# Nanobody against *Bacillus cereus* group lactoylglutathione lyase: interface notes

## Target and site

The target is lactoylglutathione lyase from the Bacillus cereus group; the chain here may be one domain of it. Enzymes of this family (glyoxalase I) help clear toxic methylglyoxal from the cell.

Target sequence: MKVFRLELFVEDLKKSADFYKDLLGFEITKHKSTAISLQYTNLSLLLTKESTWKTDHYFKKMNKSSKGKGVEFILQPKNFDSLYHHIKKSGYQLESELTLQSWGSNDFRIIDPDGYYWRIST

The site combines a strand with the loops at its ends, L98 to N106, and a patch around F80 and D81 at the end of a helix. The strand offers greasy side chains such as L100, exposed backbone, and polar groups such as N106. The helix end adds a negative charge, D81.

The binder is a nanobody, numbered sequentially along the chain shown.

Starting binder: QVQLQESGGGLVQPGGSLRLSCAASGSNLSPYIMGWYRQAPGKQRELVAAINSLGQITYADSVKGRFTISRDNAKNTVYLQMNSLKPEDTAVYYCTAIDNSTGRRYWGQGTQVTVSS

A model of the two together, with the target as the first chain:
């Protein structure tokens, strides 16, 4: 049993799954009508359709623009250069282009379809 | 096996200059991030300067305007030109390389720079 799994609530399940699978290189491991499980190396990701929230759900009160606020997800991919060029070739808009940061690493920033913020870093 | 070899360290008076070189072997480092760190006695190792394969450069605030990093990919070598040296620049300077693909970091053996008043 894994110690940690990330669950993201999403508006459009297919659109989000395509982002993680086709752009970030995650692998789909389970596909249900309201949820899709994905894997990247040791990271387990669950995408859950937000329309499944019932009236008293904690996140039901959340403003749409508040998704992921205060959280930055950091991915260190198996091959940073390949991923960067793949995303550039796709035409998907980056939030920030590849930059050498003051701490000496390269990264770029990408926003998923629901506004979840990812730093892709060496 | 990536190997990094520093040269050019030594003793210099305040206000003087030194040029450090770091020759790399074992792989073509043109796609790597190359850089210099330094460690003074009793202090943590700190980033001095780095340069990536796109030519983007970062410097520590304490060396901006005085130090210049450059690389020569044909020679598989990175340089640090150090001008207007101060006693607080005294440290062991380490060359470093980061495999941009995997994030793996390699270190040289270090070269001593002493700025003596």
């Amino acid at each position: 049993m894994k110690v940690f799994r990330l669950e993201l609530f999403v508006e459009d399940l297919k659109k989000s799954a395509d982002f993680y699978k086709d752009l970030l290189g995650f692998e789909i491991t389970k596909h249900k009508s309201t949820a899709i499980s994905l894997q990247y190396t040791n990271l387990s990701l669950l995408l859950t359709k937000e329309s499944t929230w019932k009236t008293d759900h904690y996140f039901k009160k959340m403003n749409k623009s508040s998704k992921g606020k205060g959280v930055e997800f950091i991915l260190q991919p198996k091959n940073f250069d390949s991923l960067y060029h793949h995303i550039k070739k796709s035409g998907y808009q980056l939030e920030s282009e590849l930059t050498l940061q003051s701490w000496g690493s390269n990264d770029f920033r990408i926003i998923d379809p629901d506004g979840y913020y990812w730093r892709i870093s060496t | 096996q990536v190997q990094l070899q520093e040269s050019g360290g030594g003793l210099v008076q305040p206000g003087g200059s030194l040029r450090l070189s770091c020759a790399a072997s074992g792989s073509n480092l043109s796609p790597y991030i190359m850089g210099w760190y330094r460690q003074a006695p009793g202090k943590q190792r700190e980033l001095v300067a780095a340069i990536n394969s796109l030519g983007q450069i970062t410097y520590a605030d304490s060396v901006k305007g005085r130090f210049t990093i450059s690389r020569d990919n044909a020679k598989n070598t990175v340089y640090l030109q150090m001008n207007s040296l101060k006693p607080e620049d005294t440290a062991v300077y380490y060359c470093t390389a980061i495999d941009n693909s995997t994030g793996r970091r390699y270190w040289g053996q270090g070269t001593q720079v002493t700025v003596s008043s």

In the starting model, binder CDR2 covers the strand: N52 contacts L100 and hydrogen-bonds to N106, the Q56 side chain hydrogen-bonds to the backbone of L98 and L100, and T58 rests on L100 and S102. From CDR1, I33 sits against S105 and N106. In CDR3, N100 hydrogen-bonds to D81 and N106, while S101 pairs with F80 backbone to backbone.

Structures and verdicts on binding, whether up, down or level, all come from computation; nothing here is measured.

## 1. N52→E

Entry: N52→E, binder against the target: a steep predicted regression from the current lead, which stays the starting design. Binder N52, in CDR2, touches target L100 and N106 and hydrogen-bonds to N106. With E52 the model no longer places the binder with confidence, so no replacement contacts can be read. A likely reason is that glutamate brings a negative charge and a longer side chain to a spot that holds a compact, neutral one.

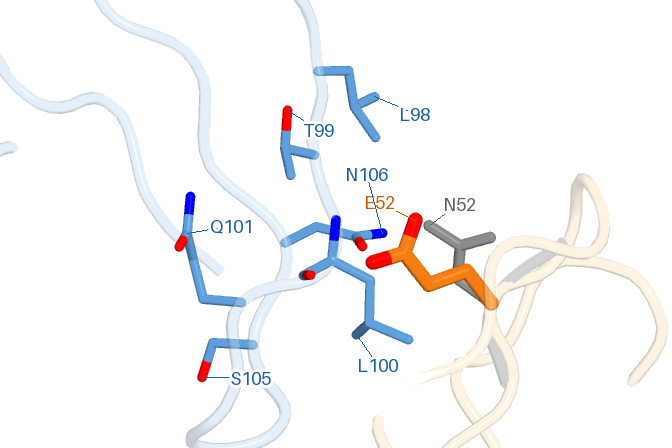
N52→E laid onto the earlier design's pose, near target L100, S105 and N106; old side chain gray, new one orange, target residues blue. Throughout, dashed lines are the polar contacts of just the one model drawn; only those that persist from model to model count as bonds in the text.

## 2. T58→V and S101→V

Evaluated T58→V with S101→V. This binder is predicted to bind more strongly than the current lead, and becomes the new lead. In CDR2, V58 keeps the contacts T58 had with target L100 and S102. In CDR3, residue 101 keeps its backbone hydrogen bond with F80, and its side chain now also rests against N79. Valine's larger nonpolar surface probably suits that spot, but the swaps arrive together, so their shares are unknown.

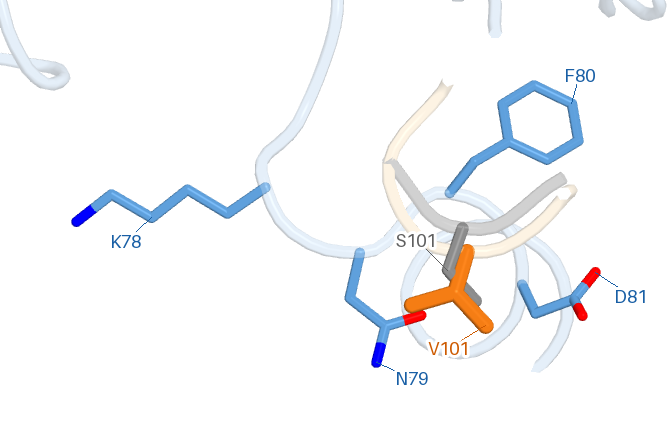
S101→V beside target K78, N79, F80 and D81.

## 3. I51→N

For this binder, I51→N is predicted to be binding-neutral, and the current lead stays. Binder residue 51, in CDR2, only grazes target L100, both as isoleucine and as asparagine. Nearby, I33 loses its own contact with L100. Since residue 51 has so little contact to lose, exchanging a greasy side chain for a polar one there probably matters little.

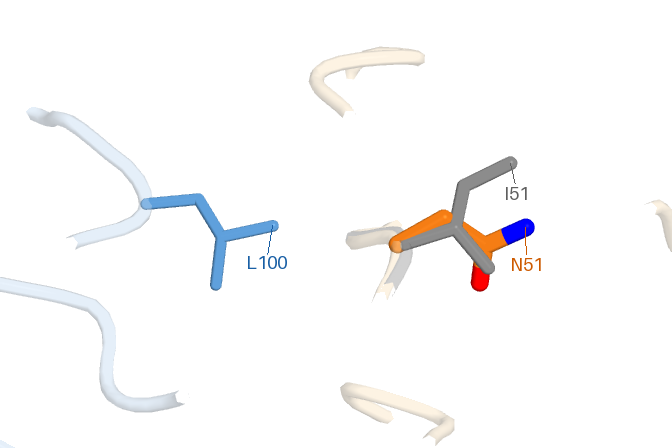
I51→N beside target L100.

## 4. N52→L

Entry: N52→L, binder against the target: a large predicted step back from the current lead, which is kept. In the lead, N52 rests on target L100 and hydrogen-bonds to N106. L52 leaves the model without a trustworthy placement of the binder. Leucine could still offer L100 a greasy surface, but its side chain cannot hydrogen-bond, so losing the polar link to N106 is a plausible cause.

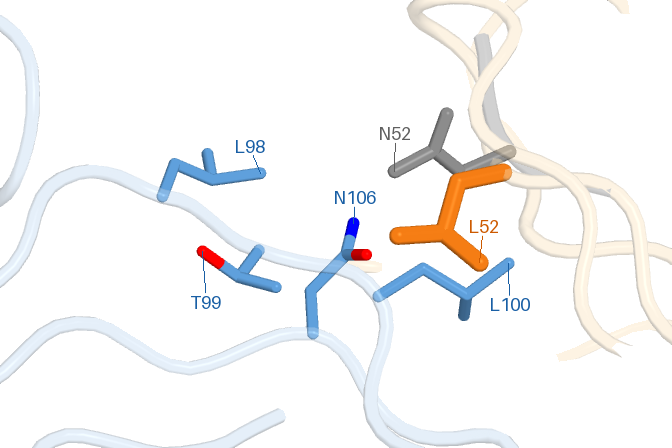
N52→L laid onto the earlier design's pose, near target L98, T99, L100 and N106.

## 5. V101→L

Evaluated V101→L. This binder is predicted to bind far more weakly than the current lead, so V101 stays. In CDR3, V101 sits firmly against target N79 and bonds to F80 through its backbone. L101 makes only glancing contact with K78, N79, F80 and D81. The backbone bond to F80 passes to neighboring N100, which gives up its hydrogen bond to D81. The bulkier leucine probably does not fit where valine does, and the loop shifts around it.

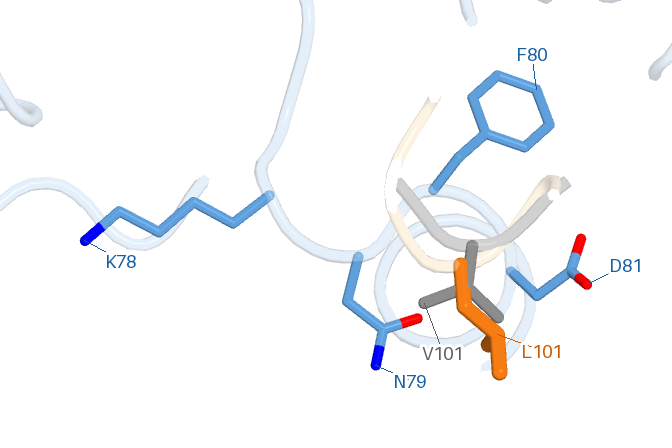
V101→L beside target K78, N79, F80 and D81.

## 6. V58→W

For this binder, V58→W is predicted to hinder binding severely, and the current lead stands. V58, in CDR2, covers both target L100 and S102; W58 keeps only S102. Binder A50 picks up contact with L100, but I33 loses its contact there and N100 loses its contact with D81. Tryptophan is probably too large for this position, and the changes reach well beyond it.

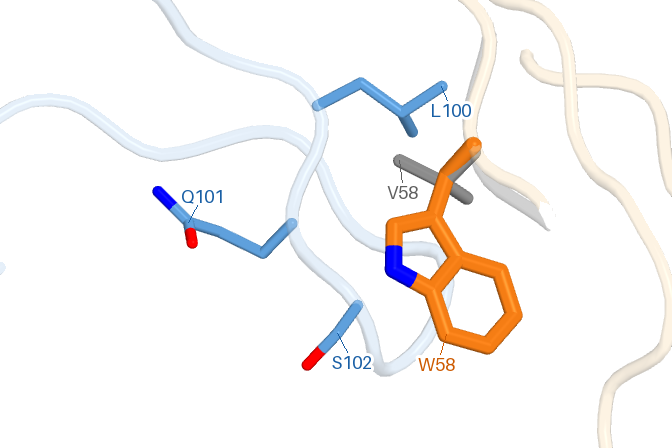
V58→W beside target L100, Q101 and S102.

## 7. V58→L and I98→L

Entry: V58→L with I98→L, binder against the target: a large predicted regression from the current lead, which is retained. V58 rests on target L100 and S102, while I98, in CDR3, only brushes G104, S105 and T122. With both leucines in place, the modelled binding arrangement becomes unreliable. Leucine's extra bulk at 58 is one possible cause, but this pair alone cannot say which swap does the damage.

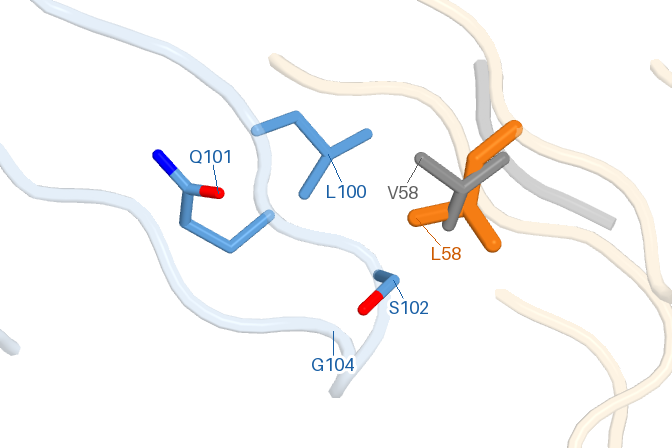
V58→L beside target L100, Q101, S102 and G104.

## 8. N52→Y

Evaluated N52→Y. This binder is predicted to bind much more weakly than the current lead, which keeps N52. The asparagine's contact with target L100 and hydrogen bond to N106 have no dependable counterpart in the new model. Tyrosine can hydrogen-bond, so polarity alone does not seem to be enough; its large aromatic ring is probably too big for this place in CDR2.

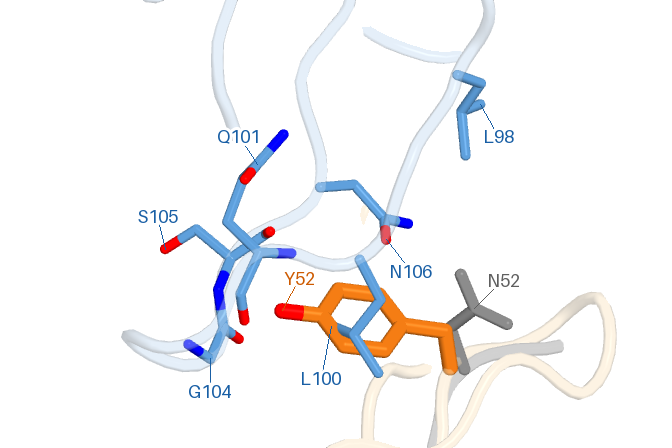
N52→Y laid onto the earlier design's pose, near target L100, Q101, S105 and N106.

## 9. Q56→H

For this binder, Q56→H is predicted to hinder binding, clearly though not drastically, and the current lead stays. The Q56 side chain, in CDR2, hydrogen-bonds to the backbone of target L98 and L100. H56 keeps the bond to L100 and adds contact with that residue, but the bond to L98 disappears. In CDR3, N100 also loses its contact with D81. The missing hydrogen bond probably costs more than the added ring contact returns.

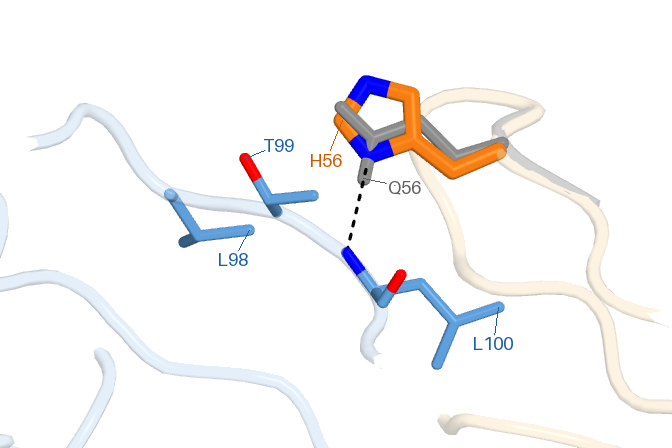
Q56→H beside target L98, T99 and L100.

## 10. V58→L

Entry: V58→L, binder against the target: a large predicted drop from the current lead, which remains in place. This is the leucine of candidate 7 without its partner at 98, and again the model cannot settle on a placement. The swap at 58 is therefore enough to spoil the prediction by itself, and the effect of I98→L remains unknown. Leucine is only slightly larger than valine, which suggests a tight fit against target L100 and S102.

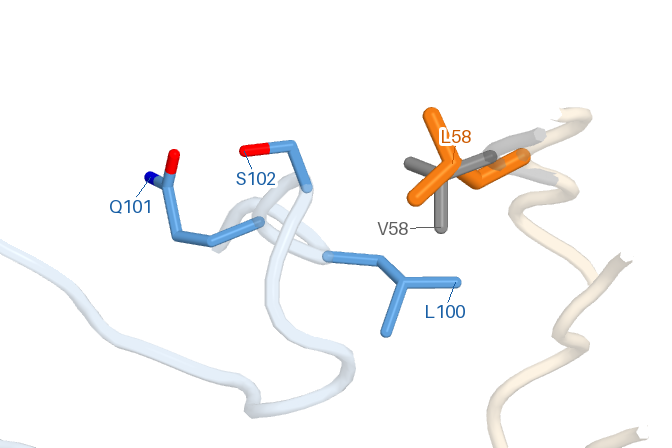
V58→L beside target L100, Q101 and S102.

## 11. P31→N and D99→S

Evaluated P31→N with D99→S. This binder is predicted to bind more strongly than the current lead, and replaces it. In CDR1, P31 has no steady contact with the target, whereas N31 hydrogen-bonds to D81. In CDR3, D99 also lacks steady contact, and S99 only skims T122. N100 loses some contact with D81 along the way. The new polar link from N31 is the likeliest gain, since proline's side chain cannot hydrogen-bond, but the two swaps are not tested apart.

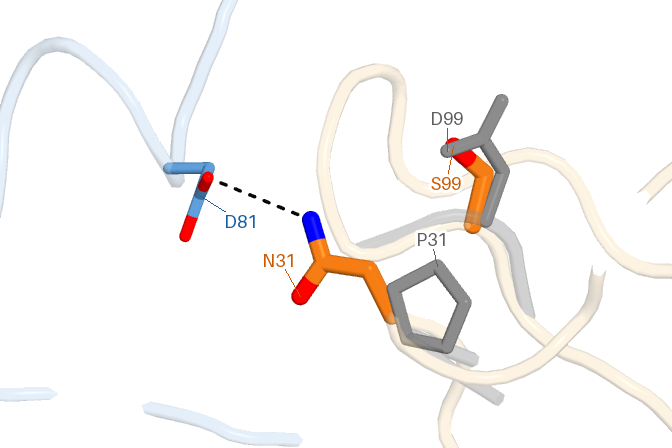
P31→N and D99→S, with target D81.

## 12. N31→S and Q56→I

For this binder, N31→S with Q56→I is predicted to hinder binding badly, and the current lead is kept. The lead's N31 hydrogen-bonds to target D81, and its Q56 side chain bonds to the backbone of L98 and L100. Neither set of contacts can be traced with confidence afterward. Isoleucine cannot make hydrogen bonds through its side chain, so Q56→I probably contributes, though the pair leaves the blame shared.

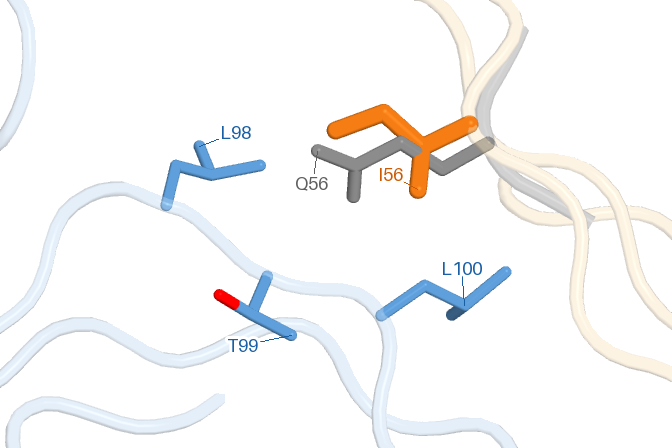
Q56→I beside target L98, T99 and L100.

## 13. N52→F and L54→D

Entry: N52→F with L54→D, binder against the target: a large predicted regression from the current lead, which does not change. Both positions are in CDR2. N52 touches target L100 and hydrogen-bonds to N106; L54 lightly meets L98. The altered binder has no reliable modelled placement. Phenylalanine is bulky and cannot replace the side-chain hydrogen bond, while aspartate puts a charge near greasy L98. Either could be responsible.

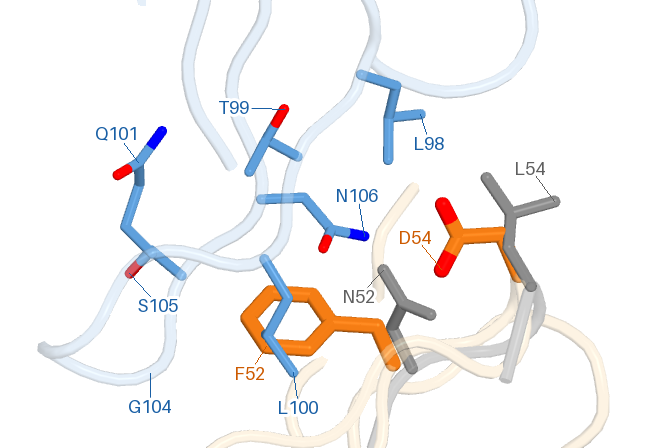
N52→F and L54→D laid onto the earlier design's pose, near target L98, L100, S105 and N106.

## 14. N100→D and V101→S

Evaluated N100→D with V101→S. This binder is predicted to bind more weakly than the current lead, which holds. In CDR3, D100 keeps its backbone bond with target D81 and a hydrogen bond to N106, but loses the side-chain link to D81 and the contact with F80. S101 keeps its backbone bond to F80 and gives up N79. Two negative charges, D100 and target D81, probably repel each other, but the shorter side chain at 101 may share the cost.

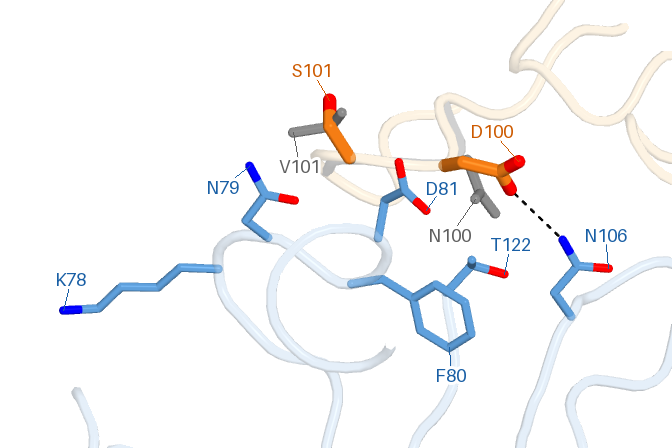
N100→D and V101→S beside target N79, F80, D81 and N106.

## 15. V58→N and N100→L

For this binder, V58→N with N100→L is predicted to hinder binding strongly, so the current lead remains. V58 covers target L100 and S102. N100 rests on F80, pairs with D81 through its backbone, and hydrogen-bonds to D81 and N106. The new model gives no firm view of either position. The pair puts a polar group where a greasy one sits and a greasy group where a polar one sits, a plausible mismatch at both, though neither is isolated.

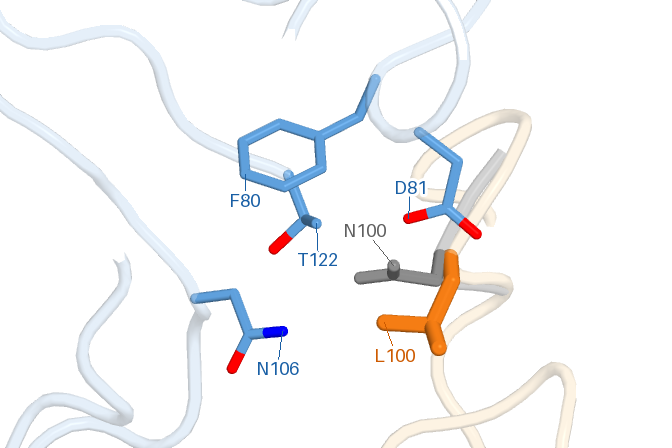
N100→L beside target F80, D81, N106 and T122.

## 16. I33→T and L54→V

Entry: I33→T with L54→V, binder against the target: a predicted regression from the current lead, which stays. In CDR1, I33 covers target L100, S105 and N106; T33 trades all that for one hydrogen bond to N106. In CDR2, V54 sits more firmly on L98 than L54 does. The result is worse despite these gains, probably because the smaller threonine gives up nonpolar contact, though the pair is not separated.

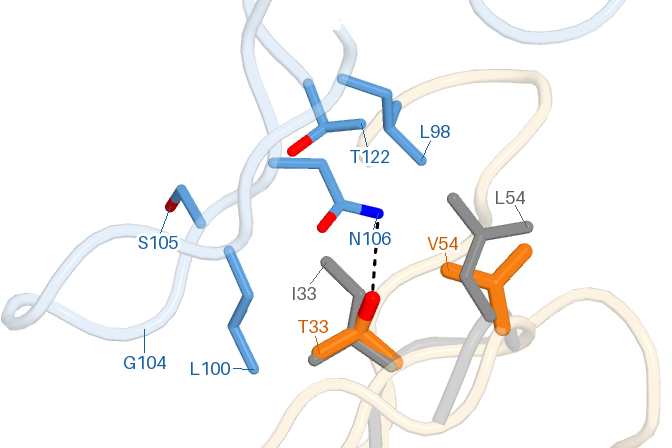
I33→T and L54→V beside target L98, L100, S105 and N106.

## 17. I98→M

Evaluated I98→M. This binder is predicted to bind more strongly than the current lead, and takes its place. I98, in CDR3, only brushes target G104 and T122, while M98 settles against S105. Methionine's longer, flexible side chain probably reaches the surface better than isoleucine's. As a single swap, the predicted gain belongs to this position.

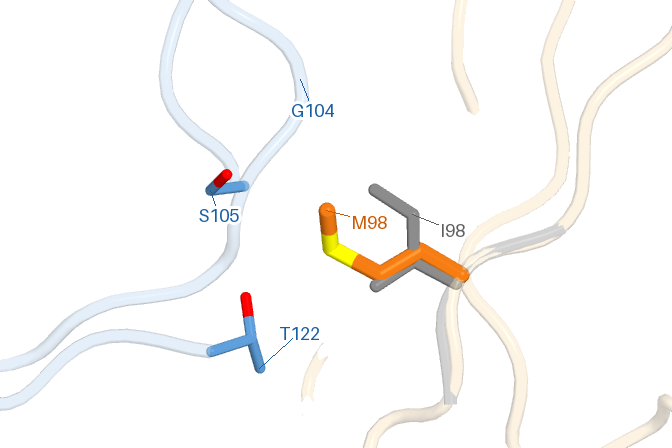
I98→M beside target G104, S105 and T122.

## Final design

The last lead is the best overall, and is predicted to bind far more strongly than the starting design. It carries P31→N, T58→V, I98→M, D99→S and S101→V, and its modelled interface is confident.

Final binder: QVQLQESGGGLVQPGGSLRLSCAASGSNLSNYIMGWYRQAPGKQRELVAAINSLGQIVYADSVKGRFTISRDNAKNTVYLQMNSLKPEDTAVYYCTAMSNVTGRRYWGQGTQVTVSS

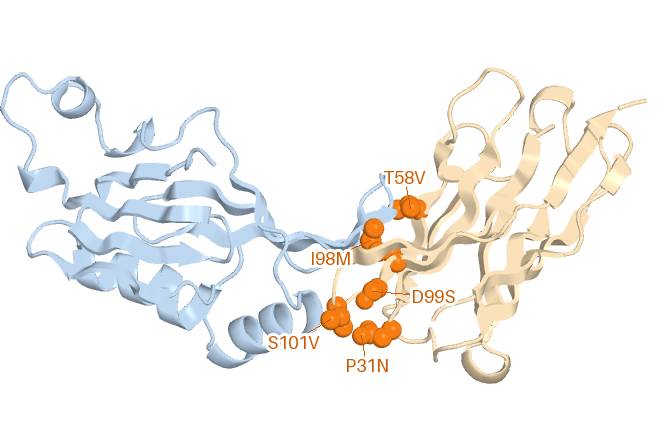
The whole final complex, target pale blue and binder pale orange, with side chains that differ from the start as orange spheres.

## What this target wants from a binder

The predictions favor a compact, polar anchor at binder 52, facing target L100 and N106. Asparagine fits; glutamate, leucine and tyrosine each fail alone, so avoid charge, bulk or a purely greasy side chain there. At 56, keep glutamine, whose side chain bonds to the backbone of L98 and L100; histidine alone is worse.

At 58, valine suits L100 and S102, while leucine and tryptophan are each too much. Valine also suits 101, beside N79, where leucine alone fails. Both valines enter together, so their separate gains over the original residues stay open.

Around D81, the predictions favor neutral, hydrogen-bonding side chains: asparagine at 100 and probably at 31. Aspartate and leucine at 100 do poorly, but only in pairs, and N31 arrives alongside S99. At 33, a greasy isoleucine looks worth keeping, with similar doubt. Methionine at 98 gains contact with S105 and is favored on its own. Position 51 barely matters to the prediction, which makes it a poor place to look for gains.